Researcher: What is the target, and where does the binder sit?

Modeller: It is a FimV C-terminal domain-containing protein from Burkholderiales, possibly just one domain of it. The site is a mostly helical surface mixing hydrophobic and polar side chains.

Researcher: Here is the target sequence: MSNPTPDALHDAMGRQLFAQLEALPGSRRLKPEQLEVIYSLAYAHVVQNQHAQALPIFAFLVQYGPTRRHYLAGLALCLHAGGRFDEAVNMHSLALVLFPEHLEPALHMAESLAAKGDIDAARHLLKQVVATDTPELSARAATLLERLARREEATT

And here is the starting design, a 75-residue minibinder: SKQALLNLRKAVLQILVKIAIDRVKKALAEDGDSENGEELRRILPTLQEIGKAVDSMTLEEAMENIAAIVAFLGQ

Here is the predicted structure of the unmutated complex.
């Protein structure tokens, strides 16, 4: 058979990364059900605004279940709450690679960029989210853009 | 639309490239004379070239570069 086209190889990149993460020895040590019990603990901390306590639990969950979207989201949330904004952005980017149809991490990236003071990057990213015309997400992005514009005016 | 999704991916890639460049530059300023600094000096031009090429990338190229930089930043 002929070599696959470049476009066919692109669709394989996300699937290949997903499979590589699932094959890691850590991801096979615990059953999914056991990880979900541990997730309940981390989630309880988040609900109580105890992000510093939740962070190491989510880091554990991502190490042992690196392809679970809610573990990635929880880790990114805790990194953001701890002021580790570049790490939160990187975790959201991983989620966008693994789950390309779920664009919510792009909104959260923009929130982390704004919190670290990179307002221009945050606004640029939010404009791209609005342009996707994803009903709920685009509206949330537009609201955040308005909030950033008001903060810029208030600081001059 | 497909163009809007491509533009979103390009924006993500530009953000990651900037973070990676800033991290490499900081590391070089702190320990540029080591063997690690030599490797970082070799990587820096590649990151800068990716940043300049984002606007002309296909979706596939953008996603490949996002994945690569995510892996680099996760080390």
């Amino acid at each position: 058979m002929s070599n696959p086209t470049p476009d066919a190889l692109h669709d394989a990149m996300g699937r290949q990364l997903f499979a590589q993460l699932e094959a890691l020895p850590g991801s096979r040590r615990l059953k999914p059900e056991q990880l979900e019990v541990i997730y309940s603990l981390a989630y309880a901390h988040v609900v109580q605004n105890q992000h510093a306590q939740a962070l190491p639990i989510f880091a554990f969950l991502v190490q042992y279940g690196p392809t679970r979207r809610h573990y990635l989201a929880g880790l990114a949330l805790c990194l953001h709450a701890g002021g580790r904004f570049d790490e939160a952005v990187n975790m959201h980017s991983l989620a966008l690679v693994l789950f390309p149809e779920h664009l919510e991490p792009a909104l959260h990236m923009a929130e982390s960029l704004a919190a670290k003071g990179d307002i221009d990057a945050a606004r640029h990213l939010l404009k791209q989210v609005v342009a996707t015309d994803t009903p709920e997400l685009s509206a949330r992005a537009a609201t955040l853009l308005e909030r950033l514009a008001r903060r810029e005016e208030a600081t001059t | 639309s497909k163009q809007a999704l491509l533009n979103l991916r390009k924006a993500v890639l530009q953000i990651l490239v900037k973070i990676a460049i800033d991290r490499v530059k900081k590391a070089l300023a702190e320990d540029g004379d080591s063997e690690n600094g030599e490797e970082l000096r070799r990587i820096l031009p590649t990151l800068q070239e990716i940043g300049k090429a984002v606007d002309s990338m296909t979706l596939e190229e953008a996603m490949e570069n996002i994945a690569a930089i995510v892996a680099f930043l996760g080390q």

Modeller: The binder's first and third helices lie against the target, mainly between its Asp86 and Thr132. Every structure and every shift in binding here is a computer prediction, not a measurement. Each design is compared with the baseline, meaning the best design so far.

Researcher: Binder Ala11, in the first helix, only grazes the target's His124, Leu125 and Gln128. What does A11E do?

Modeller: Computed binding goes down. Glutamate makes fuller contact with those residues, but holding a charge beside Leu125 may cost more than the contact earns.

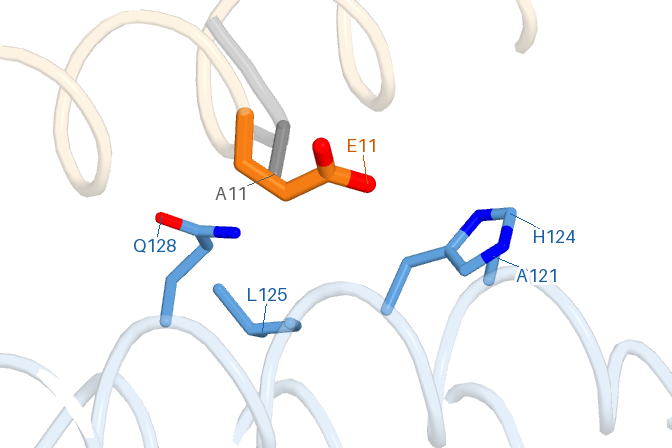
A11E beside target His124, Leu125 and Gln128, with the old side chain gray, the new one orange and target residues blue. Each close-up shows one of several predicted models, with close polar atoms joined by dashes; a bond that most other predictions lack is treated as absent in the text.

Researcher: In the third helix, binder Ile66 rests on target Val97. What about I66K?

Modeller: It is expected to reduce affinity sharply, and no reliable bound arrangement emerges. A charged lysine is probably a poor partner for a hydrophobic valine.

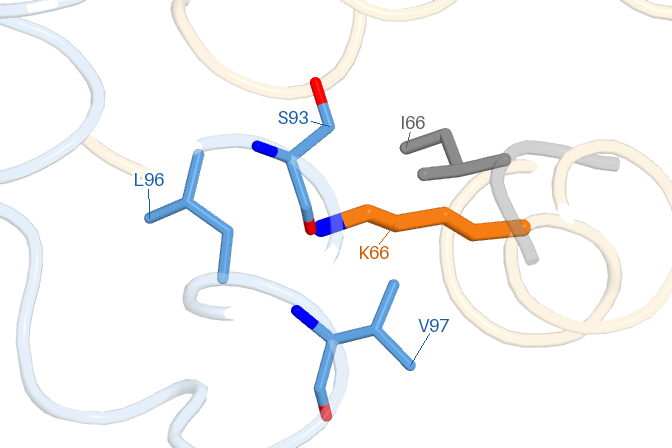
I66K overlaid on the baseline pose, near target Ser93, Leu96 and Val97.

Researcher: Binder Val70, a turn further along, lies against target Asn90, Ser93 and Leu94, and its backbone hydrogen-bonds to Asn90. How does V70K fare?

Modeller: Computed binding goes far down, leaving the binder's placement uncertain. The long, charged side chain likely cannot settle where compact valine fits.

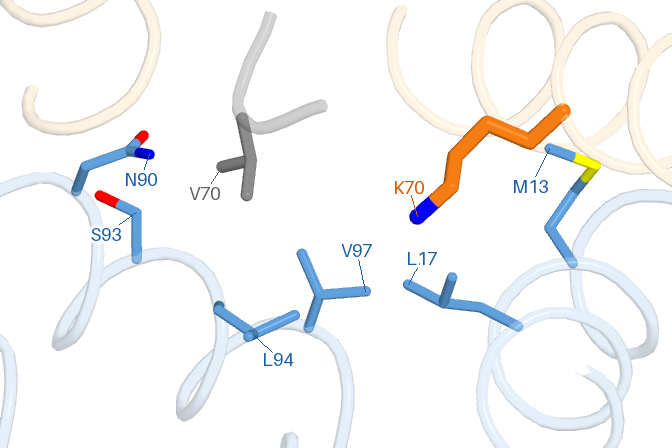
V70K overlaid on the baseline pose, near target Asn90, Ser93 and Leu94.

Researcher: Back in the first helix, binder Leu8 nestles against target Leu103, Ala106 and Gln128. And with L8W?

Modeller: This is expected to reduce affinity greatly, with no dependable complex predicted. Tryptophan is hydrophobic too, so its bulk is the likely problem.

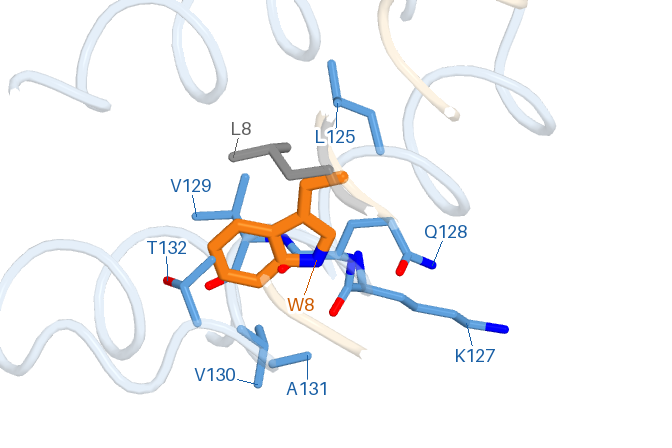
L8W overlaid on the baseline pose, near target Leu125, Gln128, Val129 and Thr132.

Researcher: What if V70F replaces the valine that meets target Asn90, Ser93 and Leu94?

Modeller: Computed binding goes down steeply. Phenylalanine still touches Asn90 and Leu94, but the Ser93 contact and the backbone hydrogen bond disappear. The ring may prop the helices apart.

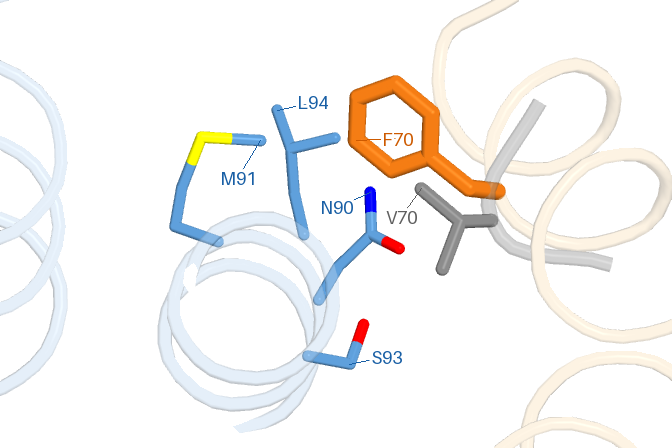
V70F with target Asn90, Ser93 and Leu94.

Researcher: Binder Leu5, near the start of the first helix, touches target Thr132. What comes of L5H?

Modeller: Computed binding goes up, and this design becomes the baseline. Histidine touches the same threonine, so the contacts don't explain the gain. A more polar residue may simply suit this edge of the site.

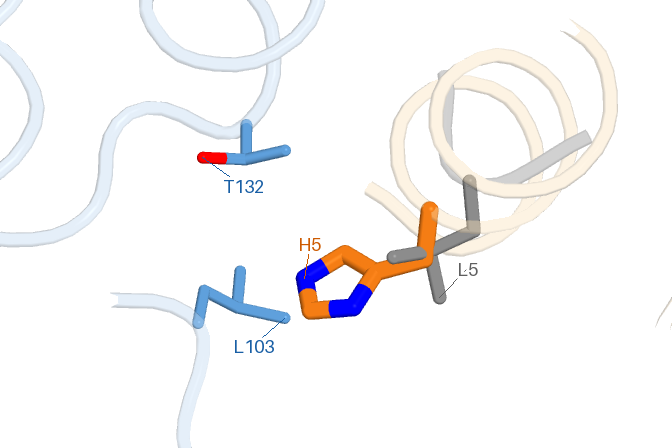
L5H with target Leu103 and Thr132.

Researcher: How about V70E, at the valine facing target Asn90, Ser93 and Leu94?

Modeller: It is expected to reduce affinity. Glutamate keeps the backbone hydrogen bond and the Leu94 contact, but no longer lies snugly against Asn90 or Ser93. Together with lysine and phenylalanine, it suggests that this spot needs something compact and nonpolar.

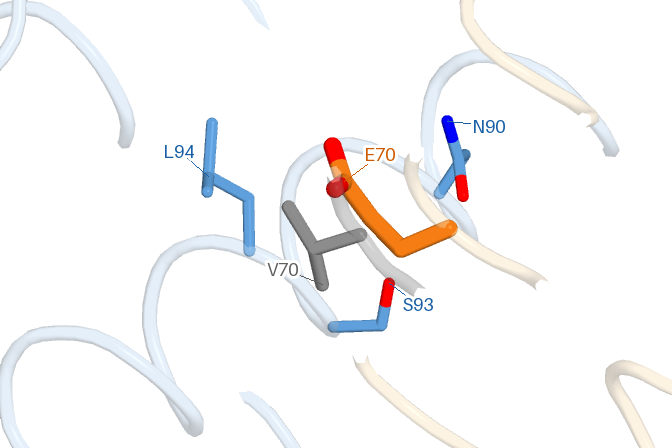
V70E with target Asn90, Ser93 and Leu94.

Researcher: L8N replaces the leucine beside target Leu103, Ala106 and Gln128. What happens?

Modeller: Computed binding goes down heavily, and the binder cannot be placed with confidence. Asparagine is close to leucine in size, which points to its polar amide as a mismatch for this largely hydrophobic patch.

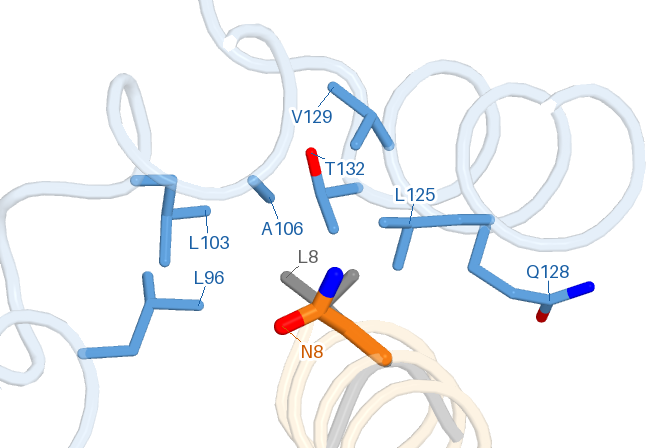
L8N overlaid on the baseline pose, near target Leu103, Ala106 and Gln128.

Researcher: And I66D, where isoleucine covers target Val97?

Modeller: That is expected to reduce affinity severely, again without a trustworthy bound structure. Since both charges fare badly here, losing hydrophobic contact with Val97 is the likely common cause.

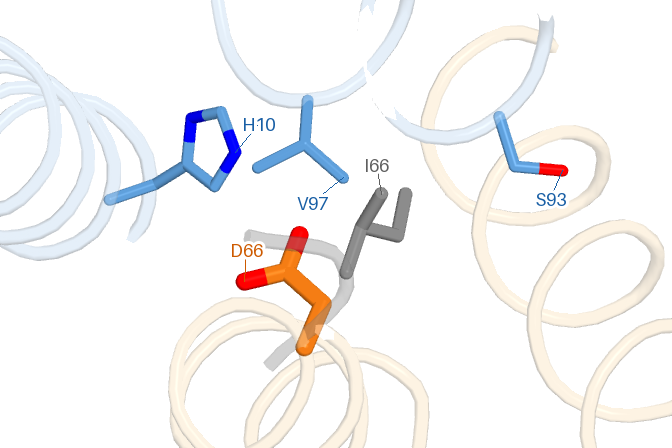
I66D with target His10, Ser93 and Val97.

Researcher: What does L8V do to the contact with target Leu103, Ala106 and Gln128?

Modeller: Computed binding stays about level, so the baseline keeps leucine. Valine leaves Leu103 and Ala106 and sits against Gln128 and Val129, while binder Ala11 settles onto target Leu125. A smaller hydrophobic residue apparently lets the interface adjust.

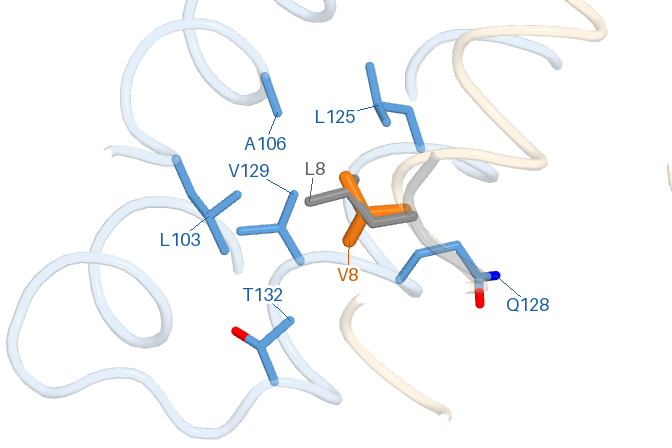
L8V with target Leu103, Ala106, Gln128 and Val129.

Researcher: Binder Ala71, in the third helix, has no consistent target contact. Does A71I matter?

Modeller: Computed binding hardly moves, and the change is not kept. Isoleucine finds no stable partner either, so its extra hydrophobic surface presumably goes unused.

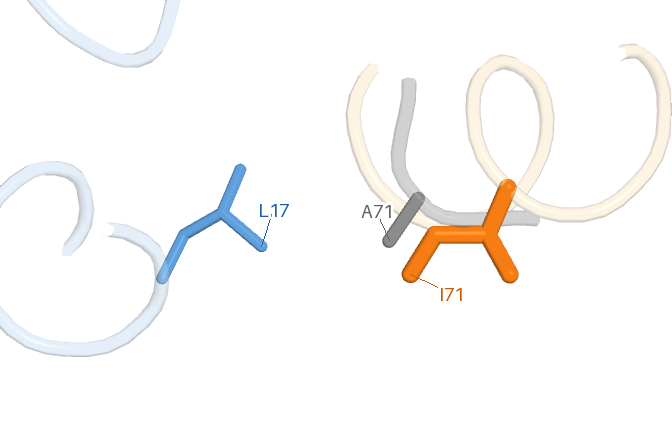
A71I near target Leu17.

Researcher: Binder Asp22, in the first helix, also lacks a regular partner on the target. What about D22E?

Modeller: Predicted affinity is essentially unchanged, so aspartate stays. The longer glutamate brushes target Lys116, and binder Lys18 gains a salt bridge with target Asp118. Water competes for exposed charges, which may be why these add so little.

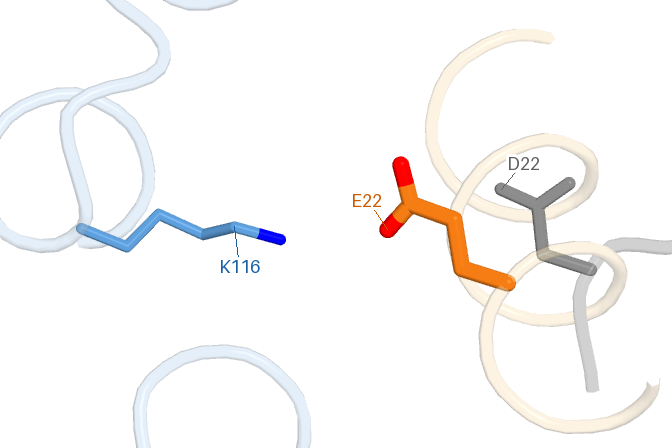
D22E near target Lys116.

Researcher: In the baseline, binder Met63 in the third helix leans on target Val97. How does M63F compare?

Modeller: Computed binding goes down. Phenylalanine keeps Val97 and also reaches target Met13 and Gly14, so lost contact is not the explanation. The rigid ring may fit less comfortably than flexible methionine.

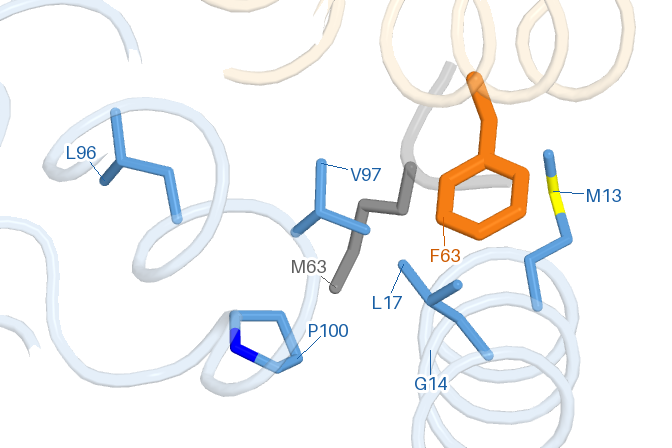
M63F with target Met13, Gly14 and Val97.

Researcher: Binder Leu16, in the first helix, lies over target Ser93. What is the effect of L16N?

Modeller: It is expected to reduce affinity by a wide margin. Asparagine hydrogen-bonds to Ser93, and binder Lys2 and Arg9 pick up target Asp7 and His10, respectively, but binder Val70 loses its close fit with Asn90. The hydrogen bond probably cannot repay the loss of leucine's nonpolar bulk amid the interface.

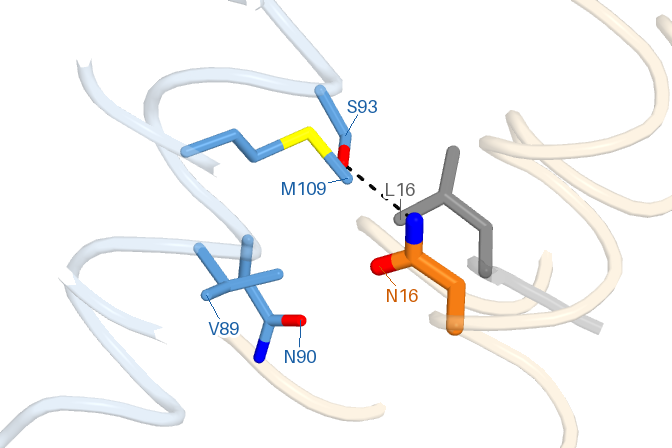
L16N with target Val89, Asn90, Ser93 and Met109.

Researcher: Binder Arg9, also in the first helix, hydrogen-bonds to the backbone of Pro100 in a target loop. What follows from R9M?

Modeller: This is expected to enhance affinity, and it joins L5H in the baseline. Methionine gives up the hydrogen bond and lies against target Leu96, while binder His5 moves from Thr132 to Pro100. Covering these nonpolar side chains is plausibly worth more than arginine's bond.

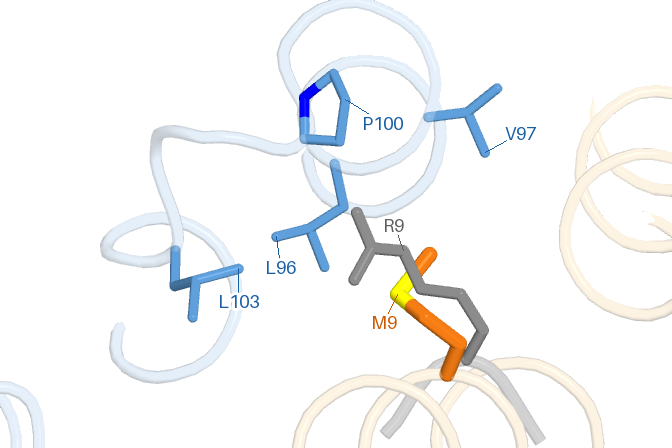
R9M with target Leu96, Val97, Pro100 and Leu103.

Researcher: Binder Thr46, in the second helix, makes no lasting contact with the target. And T46S?

Modeller: Computed binding is much the same, and the baseline stands. Serine is likewise away from the target, so dropping a methyl group probably has little to affect.

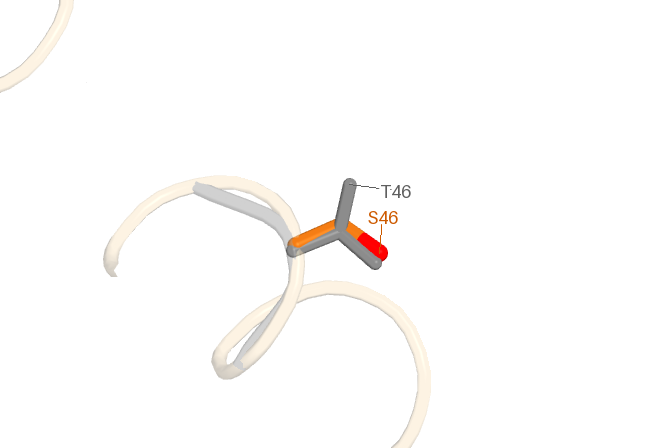
T46S, with the earlier binder overlaid on the new pose and no target residue close enough to draw.

Researcher: Binder Ala4, early in the first helix, touches target Thr132. What does A4V bring?

Modeller: There is no appreciable shift in computed binding, so alanine remains. Valine reaches Ala131 as well as Thr132, and binder Ala67 meets target Leu17. These contacts may be too peripheral to count for much.

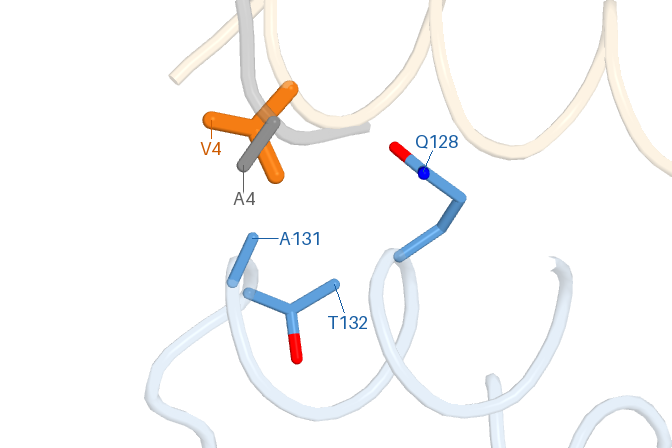
A4V with target Gln128, Ala131 and Thr132.

Researcher: How does A71L do, at the alanine with no consistent target contact?

Modeller: Computed binding holds about steady, and the change is left out. Like isoleucine, leucine fails to engage the target, suggesting that this position lies outside the working interface.

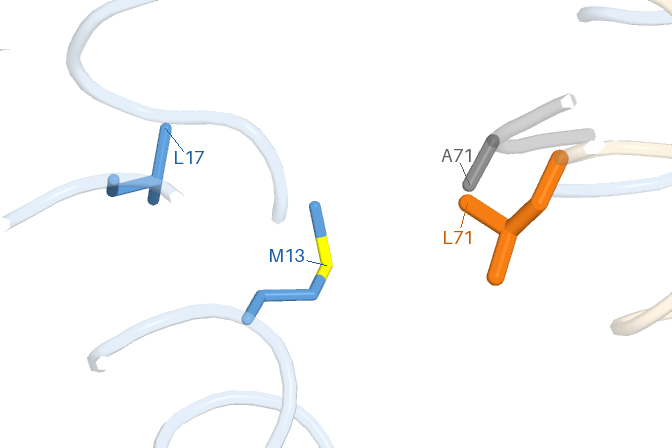
A71L near target Met13 and Leu17.

Researcher: And A11N, where alanine skims target His124, Leu125 and Gln128?

Modeller: Predicted affinity is about equal, and the baseline keeps alanine. Asparagine sits closer against those residues and hydrogen-bonds to the Leu125 backbone. Binder Lys2, Leu59 and Glu60 gain contacts with target Asp7, His10 and Met13, respectively, while binder Ile66 loses Ser93. Since this amide is tolerated, glutamate's earlier penalty probably reflects its charge or length.

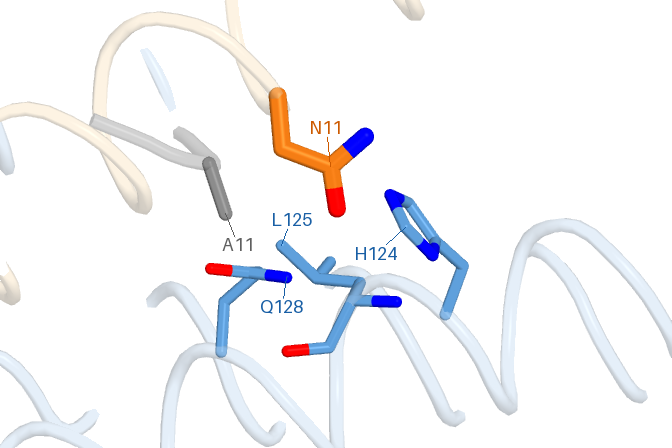
A11N with target His124, Leu125 and Gln128.

Researcher: Which design is best overall?

Modeller: The one carrying L5H and R9M. Its computed binding is far above that of the starting design, and its interface is predicted with confidence. Its sequence is: SKQAHLNLMKAVLQILVKIAIDRVKKALAEDGDSENGEELRRILPTLQEIGKAVDSMTLEEAMENIAAIVAFLGQ

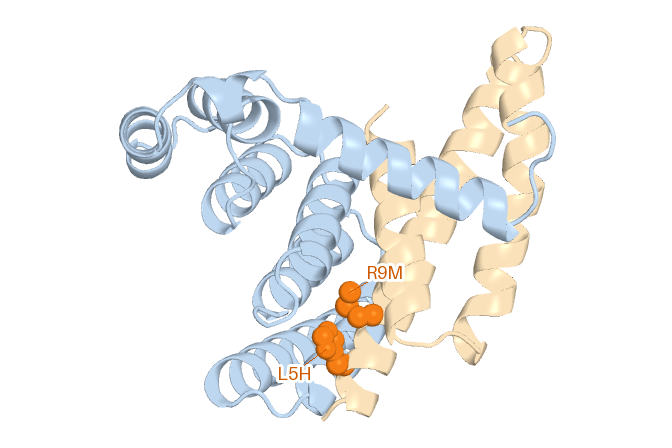
The whole final complex, with the target pale blue, the binder pale orange and the changed side chains, His5 and Met9, as orange spheres.

Researcher: So what does this target want from a binder?

Modeller: The predictions favor a largely hydrophobic face built from the first and third helices. In the first, binder position 8 needs a modest aliphatic side chain, leucine or valine, near target Gln128. Leucine is preferred to asparagine at 16, over Ser93. Methionine suits position 9, against Leu96, and histidine suits 5, beside Pro100.

In the third helix, the predictions favor flexible methionine at 63 and isoleucine at 66, both on target Val97, and compact valine at 70, against Asn90, Ser93 and Leu94. Binder Val12, Ile15, Ile19 and Leu73 complete the face, between them covering target Asp86, Val89, Asn90, Met109, Leu113 and Leu125, though no change tests them.

The predictions argue against charges at binder positions 66 and 70, glutamate at 11, polar amides at 8 and 16, and aromatic rings at 8, 63 and 70. The changes tried at 4, 22, 46 and 71 make little difference. Extra contacts or hydrogen bonds alone do not raise computed binding here; the size and polarity of each side chain seem to matter more.